# Mutations in a minibinder against a cold shock protein

The target is the cold shock protein of Arthrobacter globiformis.

Target sequence: MAQGTVKWFNAEKGFGFITPDDSDGDVFVHYSEIQTGGFKTLDENARVQFEIGQGAKGPQATGVTLV

Starting binder: SLIEAFDMLIVFIEQALKDPSYRVKVRGFYRDLEREARGRPEIREAAKRAFERVRREGATRETLEEFLRDLEELLRELEAQ

Co-folded model of the target and the binder:
């Protein structure tokens, strides 16, 4: 379980990147992993909690919730 | 989907032009597009040709701008069918 800050999220295309607290490497997030109920979007600089998994594009965030 | 893969790659390249730290990830997004295009060989080959300079010369401003232009043209052609 990791925490981080949303670096950017393109709501129209449904993806973005999160900067984990303990890493310089940004992690890909797809809107389908957002578990905030209602809107499947993330605001820039929002604080989030997530798991890191591996996908075709490299590391990606899963189970993303707001903190 | 193939259209979604084009959209994601295009948006990602735009971000990589703004923030060079993302350029290392361009190949991963391209491979996703290549996989989504496996049933459309003419599109897959056109995307491969568009990616060739990035593959050979690296993800520079010039190669990414050329790749972006080629991808936008391919997407317009795909959407017109």
């Amino acid at each position: 379980m990791a925490q981080g800050t949303v670096k950017w999220f393109n709501a129209e295309k449904g993806f973005g990147f999160i900067t984990p607290d303990d890493s310089d490497g940004d992690v890909f997030v797809h809107y389908s992993e957002i578990q905030t109920g209602g809107f499947k979007t993330l605001d820039e600089n929002a604080r989030v909690q997530f798991e890191i998994g591996q996908g075709a594009k490299g590391p990606q965030a899963t189970g993303v919730t707001l903190v | 989907s193939l259209i979604e893969a084009f959209d994601m790659l295009i948006v990602f390249i735009e971000q990589a032009l703004k923030d060079p730290s993302y350029r290392v990830k361009v190949r991963g997004f391209y491979r996703d597009l290549e996989r989504e295009a496996r049933g459309r060989p003419e599109i897959r080959e056109a995307a491969k040709r568009a990616f060739e300079r990035v593959r050979r010369e690296g993800a520079t401003r010039e190669t990414l701008e050329e790749f972006l232009r080629d991808l936008e043209e391919l997407l317009r052609e795909l959407e017109a069918q």

All structures and binding outcomes here are computed predictions, and experiments might show something different.

## E to Q at position 4, F to Q at 29, R to M at 35

The predicted interaction suffers greatly relative to the template, the best design so far and here the starting binder. No reliable pose emerges. Binder E4 and R35 contribute little contact, but F29 on helix 2 lies against target F15, F17, F28 and K57, so losing its ring is the likeliest cause.

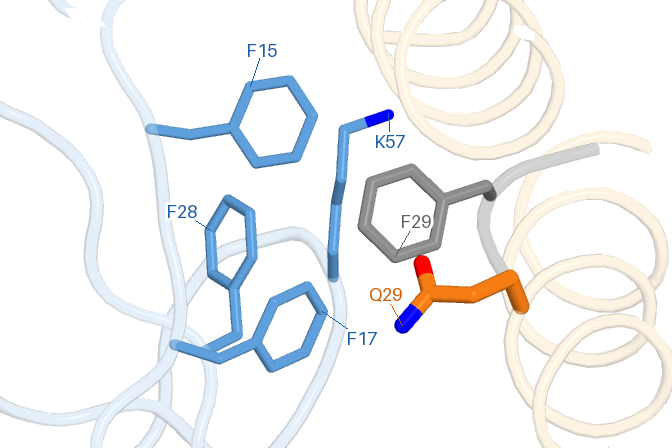
F to Q at position 29, old side chain gray and new orange, with target F15, F17, F28 and K57 blue. Only one of the repeated predictions is pictured each time, with dashes for its possible hydrogen bonds; the description keeps to bonds found in a majority of the models.

## M to A at position 8, Y to K at 22, G to Q at 28

Of the two, the template is predicted to bind far better, and the variant's placement is uncertain. Binder M8 had covered target F15 and F28, and binder Y22 target W8 and F17. Alanine and charged lysine probably cover these rings poorly.

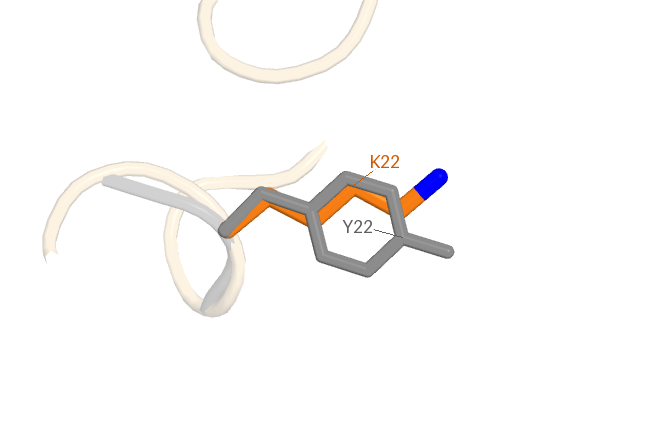
Y to K at position 22, with the old binder overlaid on the new pose and no target residue near enough to draw.

## D to E at position 7

Carrying this mutation, the binder is essentially unchanged in predicted binding. Either acid forms a salt bridge to target K13, and the template stays.

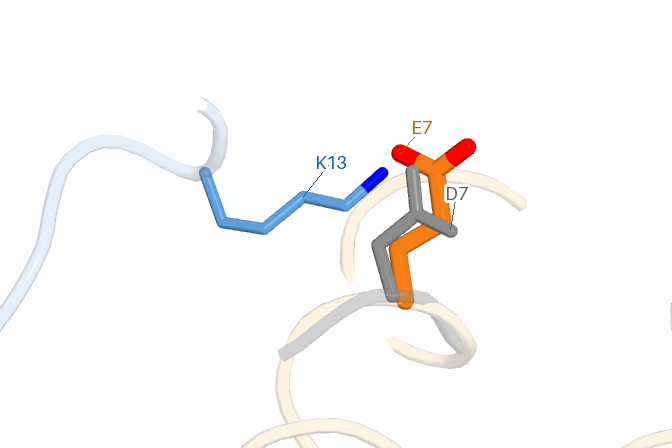
D to E at position 7, beside target K13.

## D to L at position 7, M to F at 8, K to Y at 25

With these mutations, predicted affinity falls slightly. Binder Y25 gains contacts with target F28 and K57 to P59, but binder L7 cannot keep the salt bridge. The pose also shifts, detaching binder V11 and Q15, so losses on helix 1 may outweigh gains on helix 2.

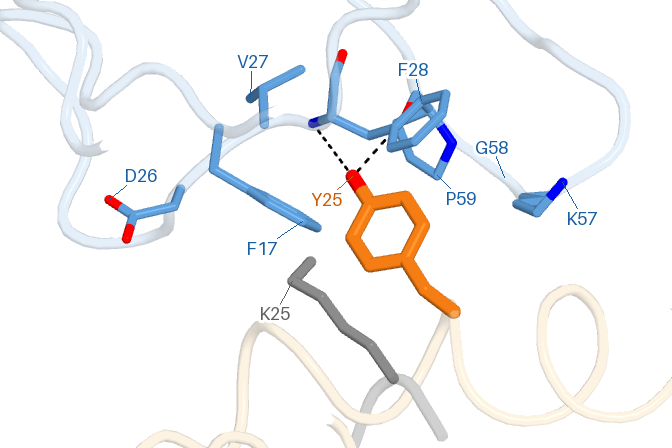
K to Y at position 25, with target F17, F28 and K57 to P59.

## Y to F at position 22

For this binder, the mutation is predicted to be about neutral and is not kept. Hydrogen bonds to target W8 and D26 disappear, as does binder D19's salt bridge, while the ring still meets target W8 and F17. The hydroxyl appears dispensable.

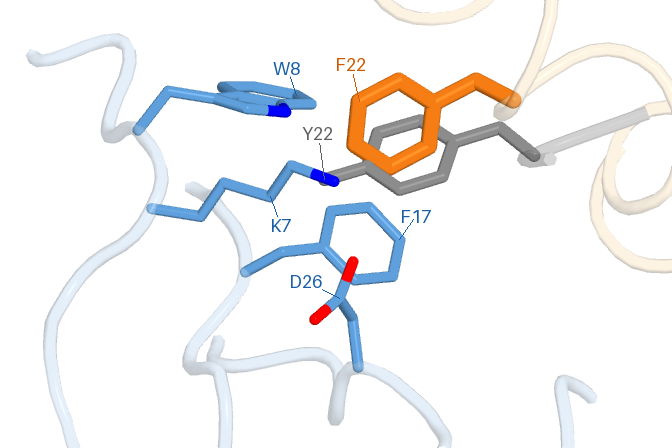
Y to F at position 22, with target K7, W8, F17 and D26.

## F to W at position 12, Q to V at 15, G to Y at 28

The modelled interaction suffers badly, leaving no dependable pose. In the template, binder F12 touches target F17, binder Q15 touches target W8, and binder G28 grazes target A56 and K57. Added bulk at 12 or 28 may crowd the interface.

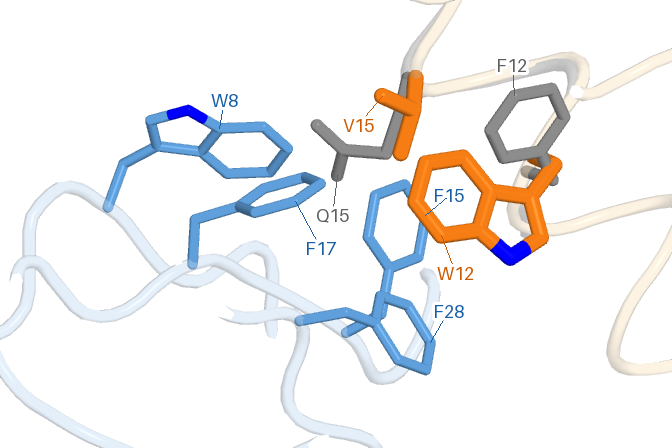
F to W at position 12 and Q to V at 15, old binder overlaid on the new pose, with target W8, F15, F17 and F28.

## Q to R at position 15, Y to L at 22, K to W at 25

Of the two, the variant is by far the better predicted binder, and it becomes the template. Binder K25 had touched target F17 and the D26 backbone, whereas tryptophan spreads across target F17, V27, F28, K57, G58 and P59. Binder L22 keeps contact with target W8 and F17, and binder R15 with W8. The broad indole ring plausibly drives the gain by burying nonpolar surface, though its effect is not isolated.

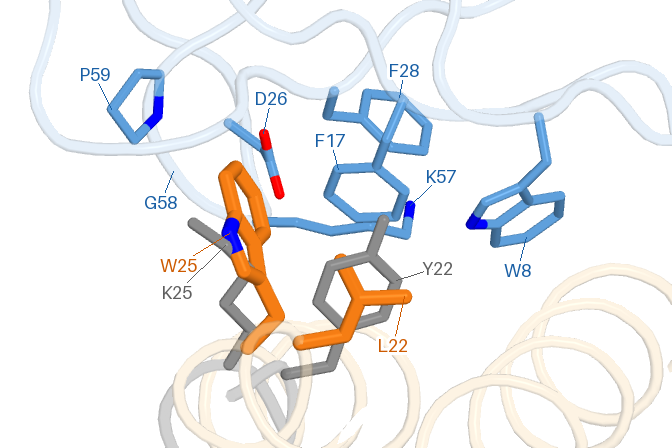
K to W at position 25 and Y to L at 22, with target W8, F17, F28 and K57 to P59.

## V to Y at position 11, L to R at 22, W to I at 25

Carrying these mutations, the binder is severely impaired in predicted binding and cannot be placed reliably. Tyrosine may not fit where binder V11 meets target N10, K13 and F15. Arginine also brings charge to a nonpolar contact, and isoleucine lacks tryptophan's reach.

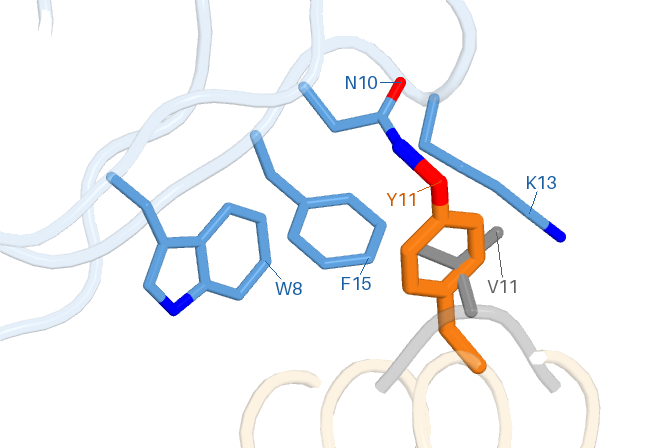
V to Y at position 11, with target W8, N10, K13 and F15.

## R to T at position 15, D to Y at 19, S to K at 21

Computed affinity falls sharply with these mutations. Target K7 loses its salt bridge to binder loop residue D19 and its hydrogen bond to binder S21. Binder T15 still touches target W8, but binder L22 no longer does. These losses probably act together.

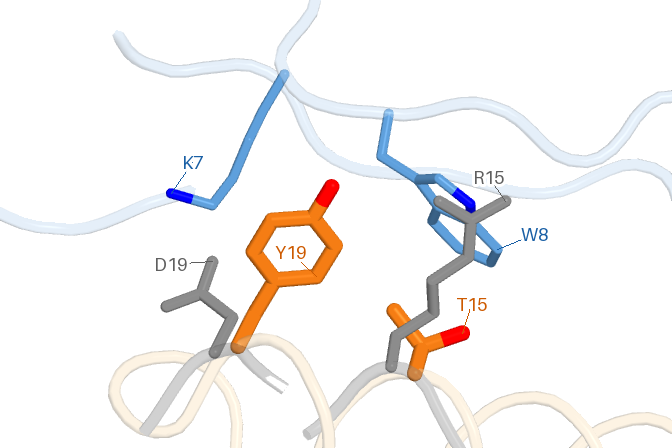
R to T at position 15 and D to Y at 19, with target K7 and W8.

## L to F at position 9, W to S at 25, E to G at 62

These mutations are predicted to hinder binding greatly, and the pose becomes uncertain. Binder L9 and E62 have no lasting target contacts, which points to the loss of W25, although effects on the binder's fold remain possible.

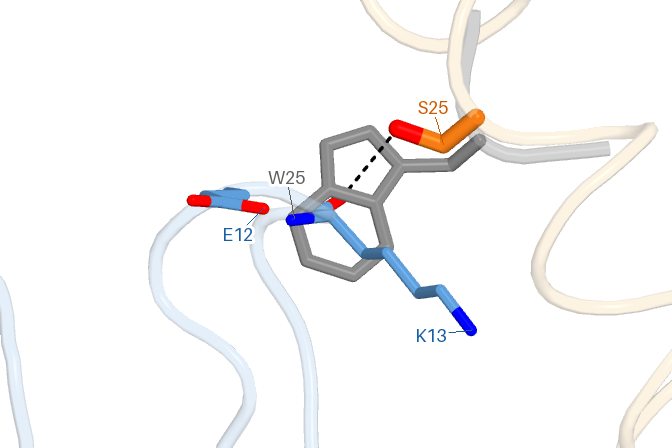
W to S at position 25, old binder overlaid on the new pose, with target E12 and K13.

## F to V at position 12

The predicted interaction benefits, and this variant becomes the template. Phenylalanine had touched target F15 and F17, while valine touches only F15. Reduced contact does not explain the gain, but a smaller side chain may fit more easily.

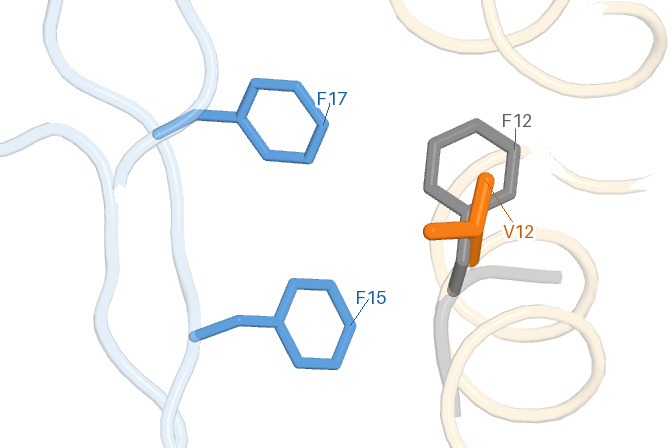
F to V at position 12, with target F15 and F17.

## F to V at position 6, D to E at 7, D to S at 70

Neither design is clearly the better predicted binder, so the template stays. Binder positions 6 and 70 do not engage the target, and glutamate again preserves the salt bridge to target K13.

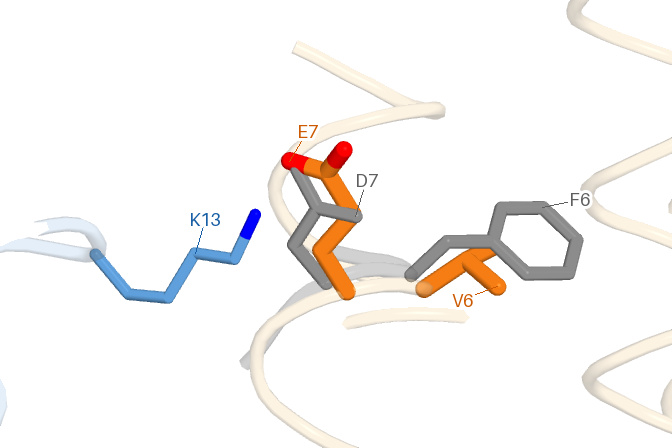
D to E at position 7 and F to V at 6, with target K13.

## D to Q at position 19, W to Y at 25, F to L at 29

Carrying these mutations, the binder is expected to bind far more weakly, with no trustworthy pose. The changes look conservative, yet together they remove the charge paired with target K7 and shrink two side chains covering target F17 and F28.

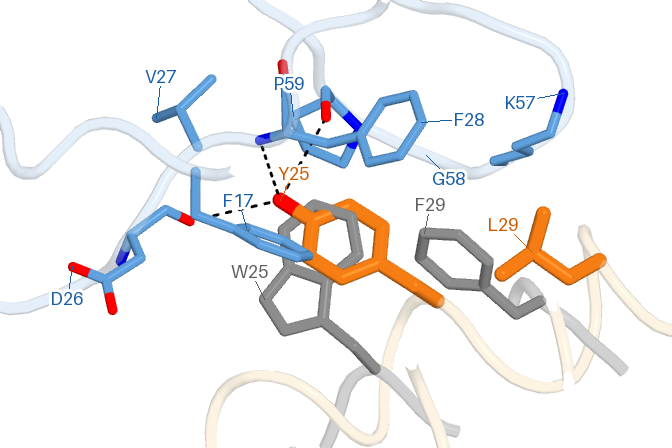
W to Y at position 25 and F to L at 29, with target F17, F28 and K57 to P59.

## F to V at position 6, V to L at 12, R to E at 15

With these mutations, predicted affinity falls. Binder position 12 moves from target F15 to F17. Binder E15 still touches target W8, but binder V11 loses that contact. Glutamate may suit the electron-rich indole less well than arginine does.

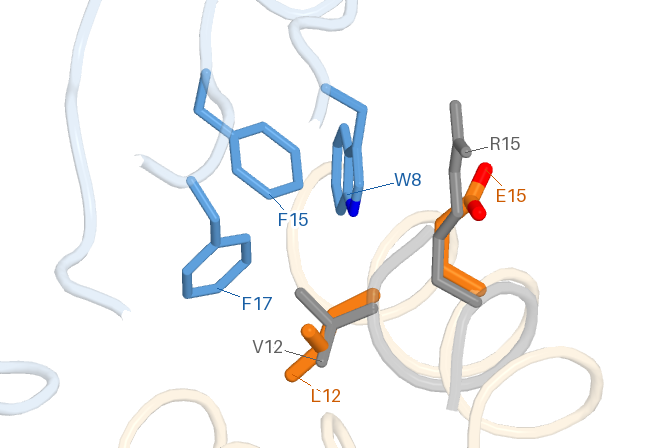
V to L at position 12 and R to E at 15, with target W8, F15 and F17.

## V to L at position 12, R to E at 27, D to K at 70

This combination is about neutral for predicted binding and is not kept. Binder L12 again reaches target F17, while positions 27 and 70 stay off the interface. Leucine thus seems tolerated, casting suspicion on E15 in the previous variant.

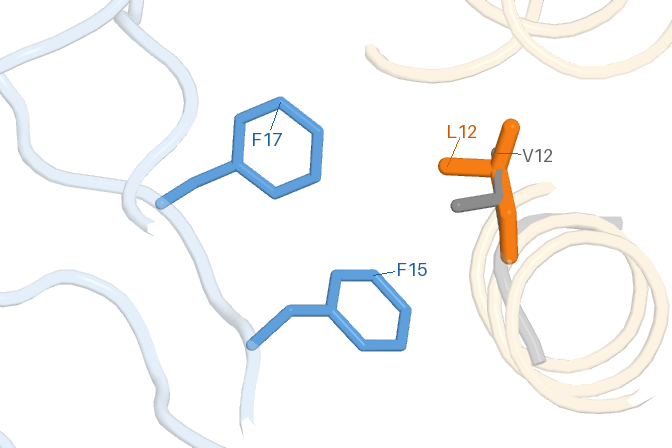
V to L at position 12, with target F15 and F17.

## D to E at position 7, V to L at 12, E to Q at 36

The computed interaction benefits slightly, making this variant the template. Binder E7 pairs with target K13, binder L12 trades target F15 for F17, and binder Q36 makes no persistent contact. These contacts do not explain the small gain, since E7 and L12 each appear in neutral variants too.

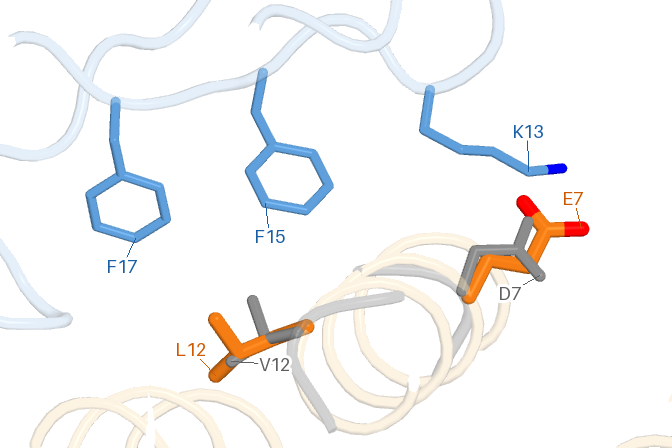
D to E at position 7 and V to L at 12, with target K13, F15 and F17.

## W to S at position 25, E to D at 42, E to A at 73

Of the two, the template is much the better predicted binder. Of tryptophan's partners, serine retains only target F17, and binder E7 also loses its salt bridge. The other mutations lie outside the interface, again implicating binder W25.

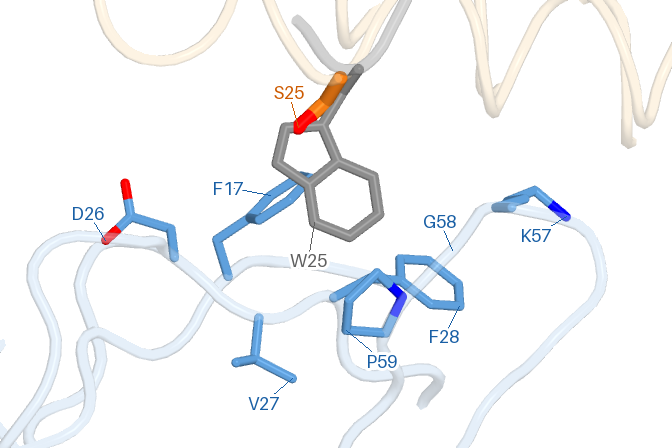
W to S at position 25, with target F17, D26 to F28 and K57 to P59.

## What this target wants from a binder

The best design, predicted to bind far better than the start, carries E7, L12, R15, L22, W25 and Q36.

Final binder: SLIEAFEMLIVLIERALKDPSLRVWVRGFYRDLERQARGRPEIREAAKRAFERVRREGATRETLEEFLRDLEELLRELEAQ

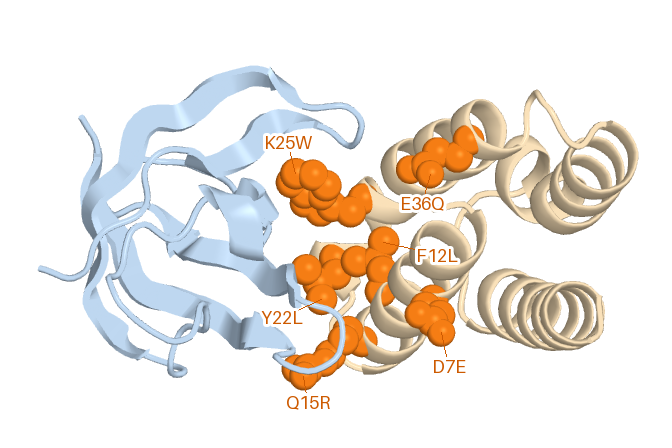
The final complex, target pale blue and binder pale orange, with side chains changed from the start as orange spheres.

The predictions favor nonpolar cover for the aromatic residues on the target's strands: W8, F15, F17 and F28. Binder W25 and F29 supply large central rings, supported by M8, V11 and L22. Binder position 12 does well with valine or leucine, and position 15 with arginine beside target W8.

Around this patch, the favored design pairs binder acids at 7, 19 and 32 with target K13, K7 and K57 respectively, and binder S21 adds a hydrogen bond to target K7.

The predictions argue against shrinking binder W25 or F29, placing large rings at 11 or 12, putting positive charge at 22 or negative charge at 15, and removing the partners of target K7. Most of these warnings rest on combined mutations, so each residue's share is inferred.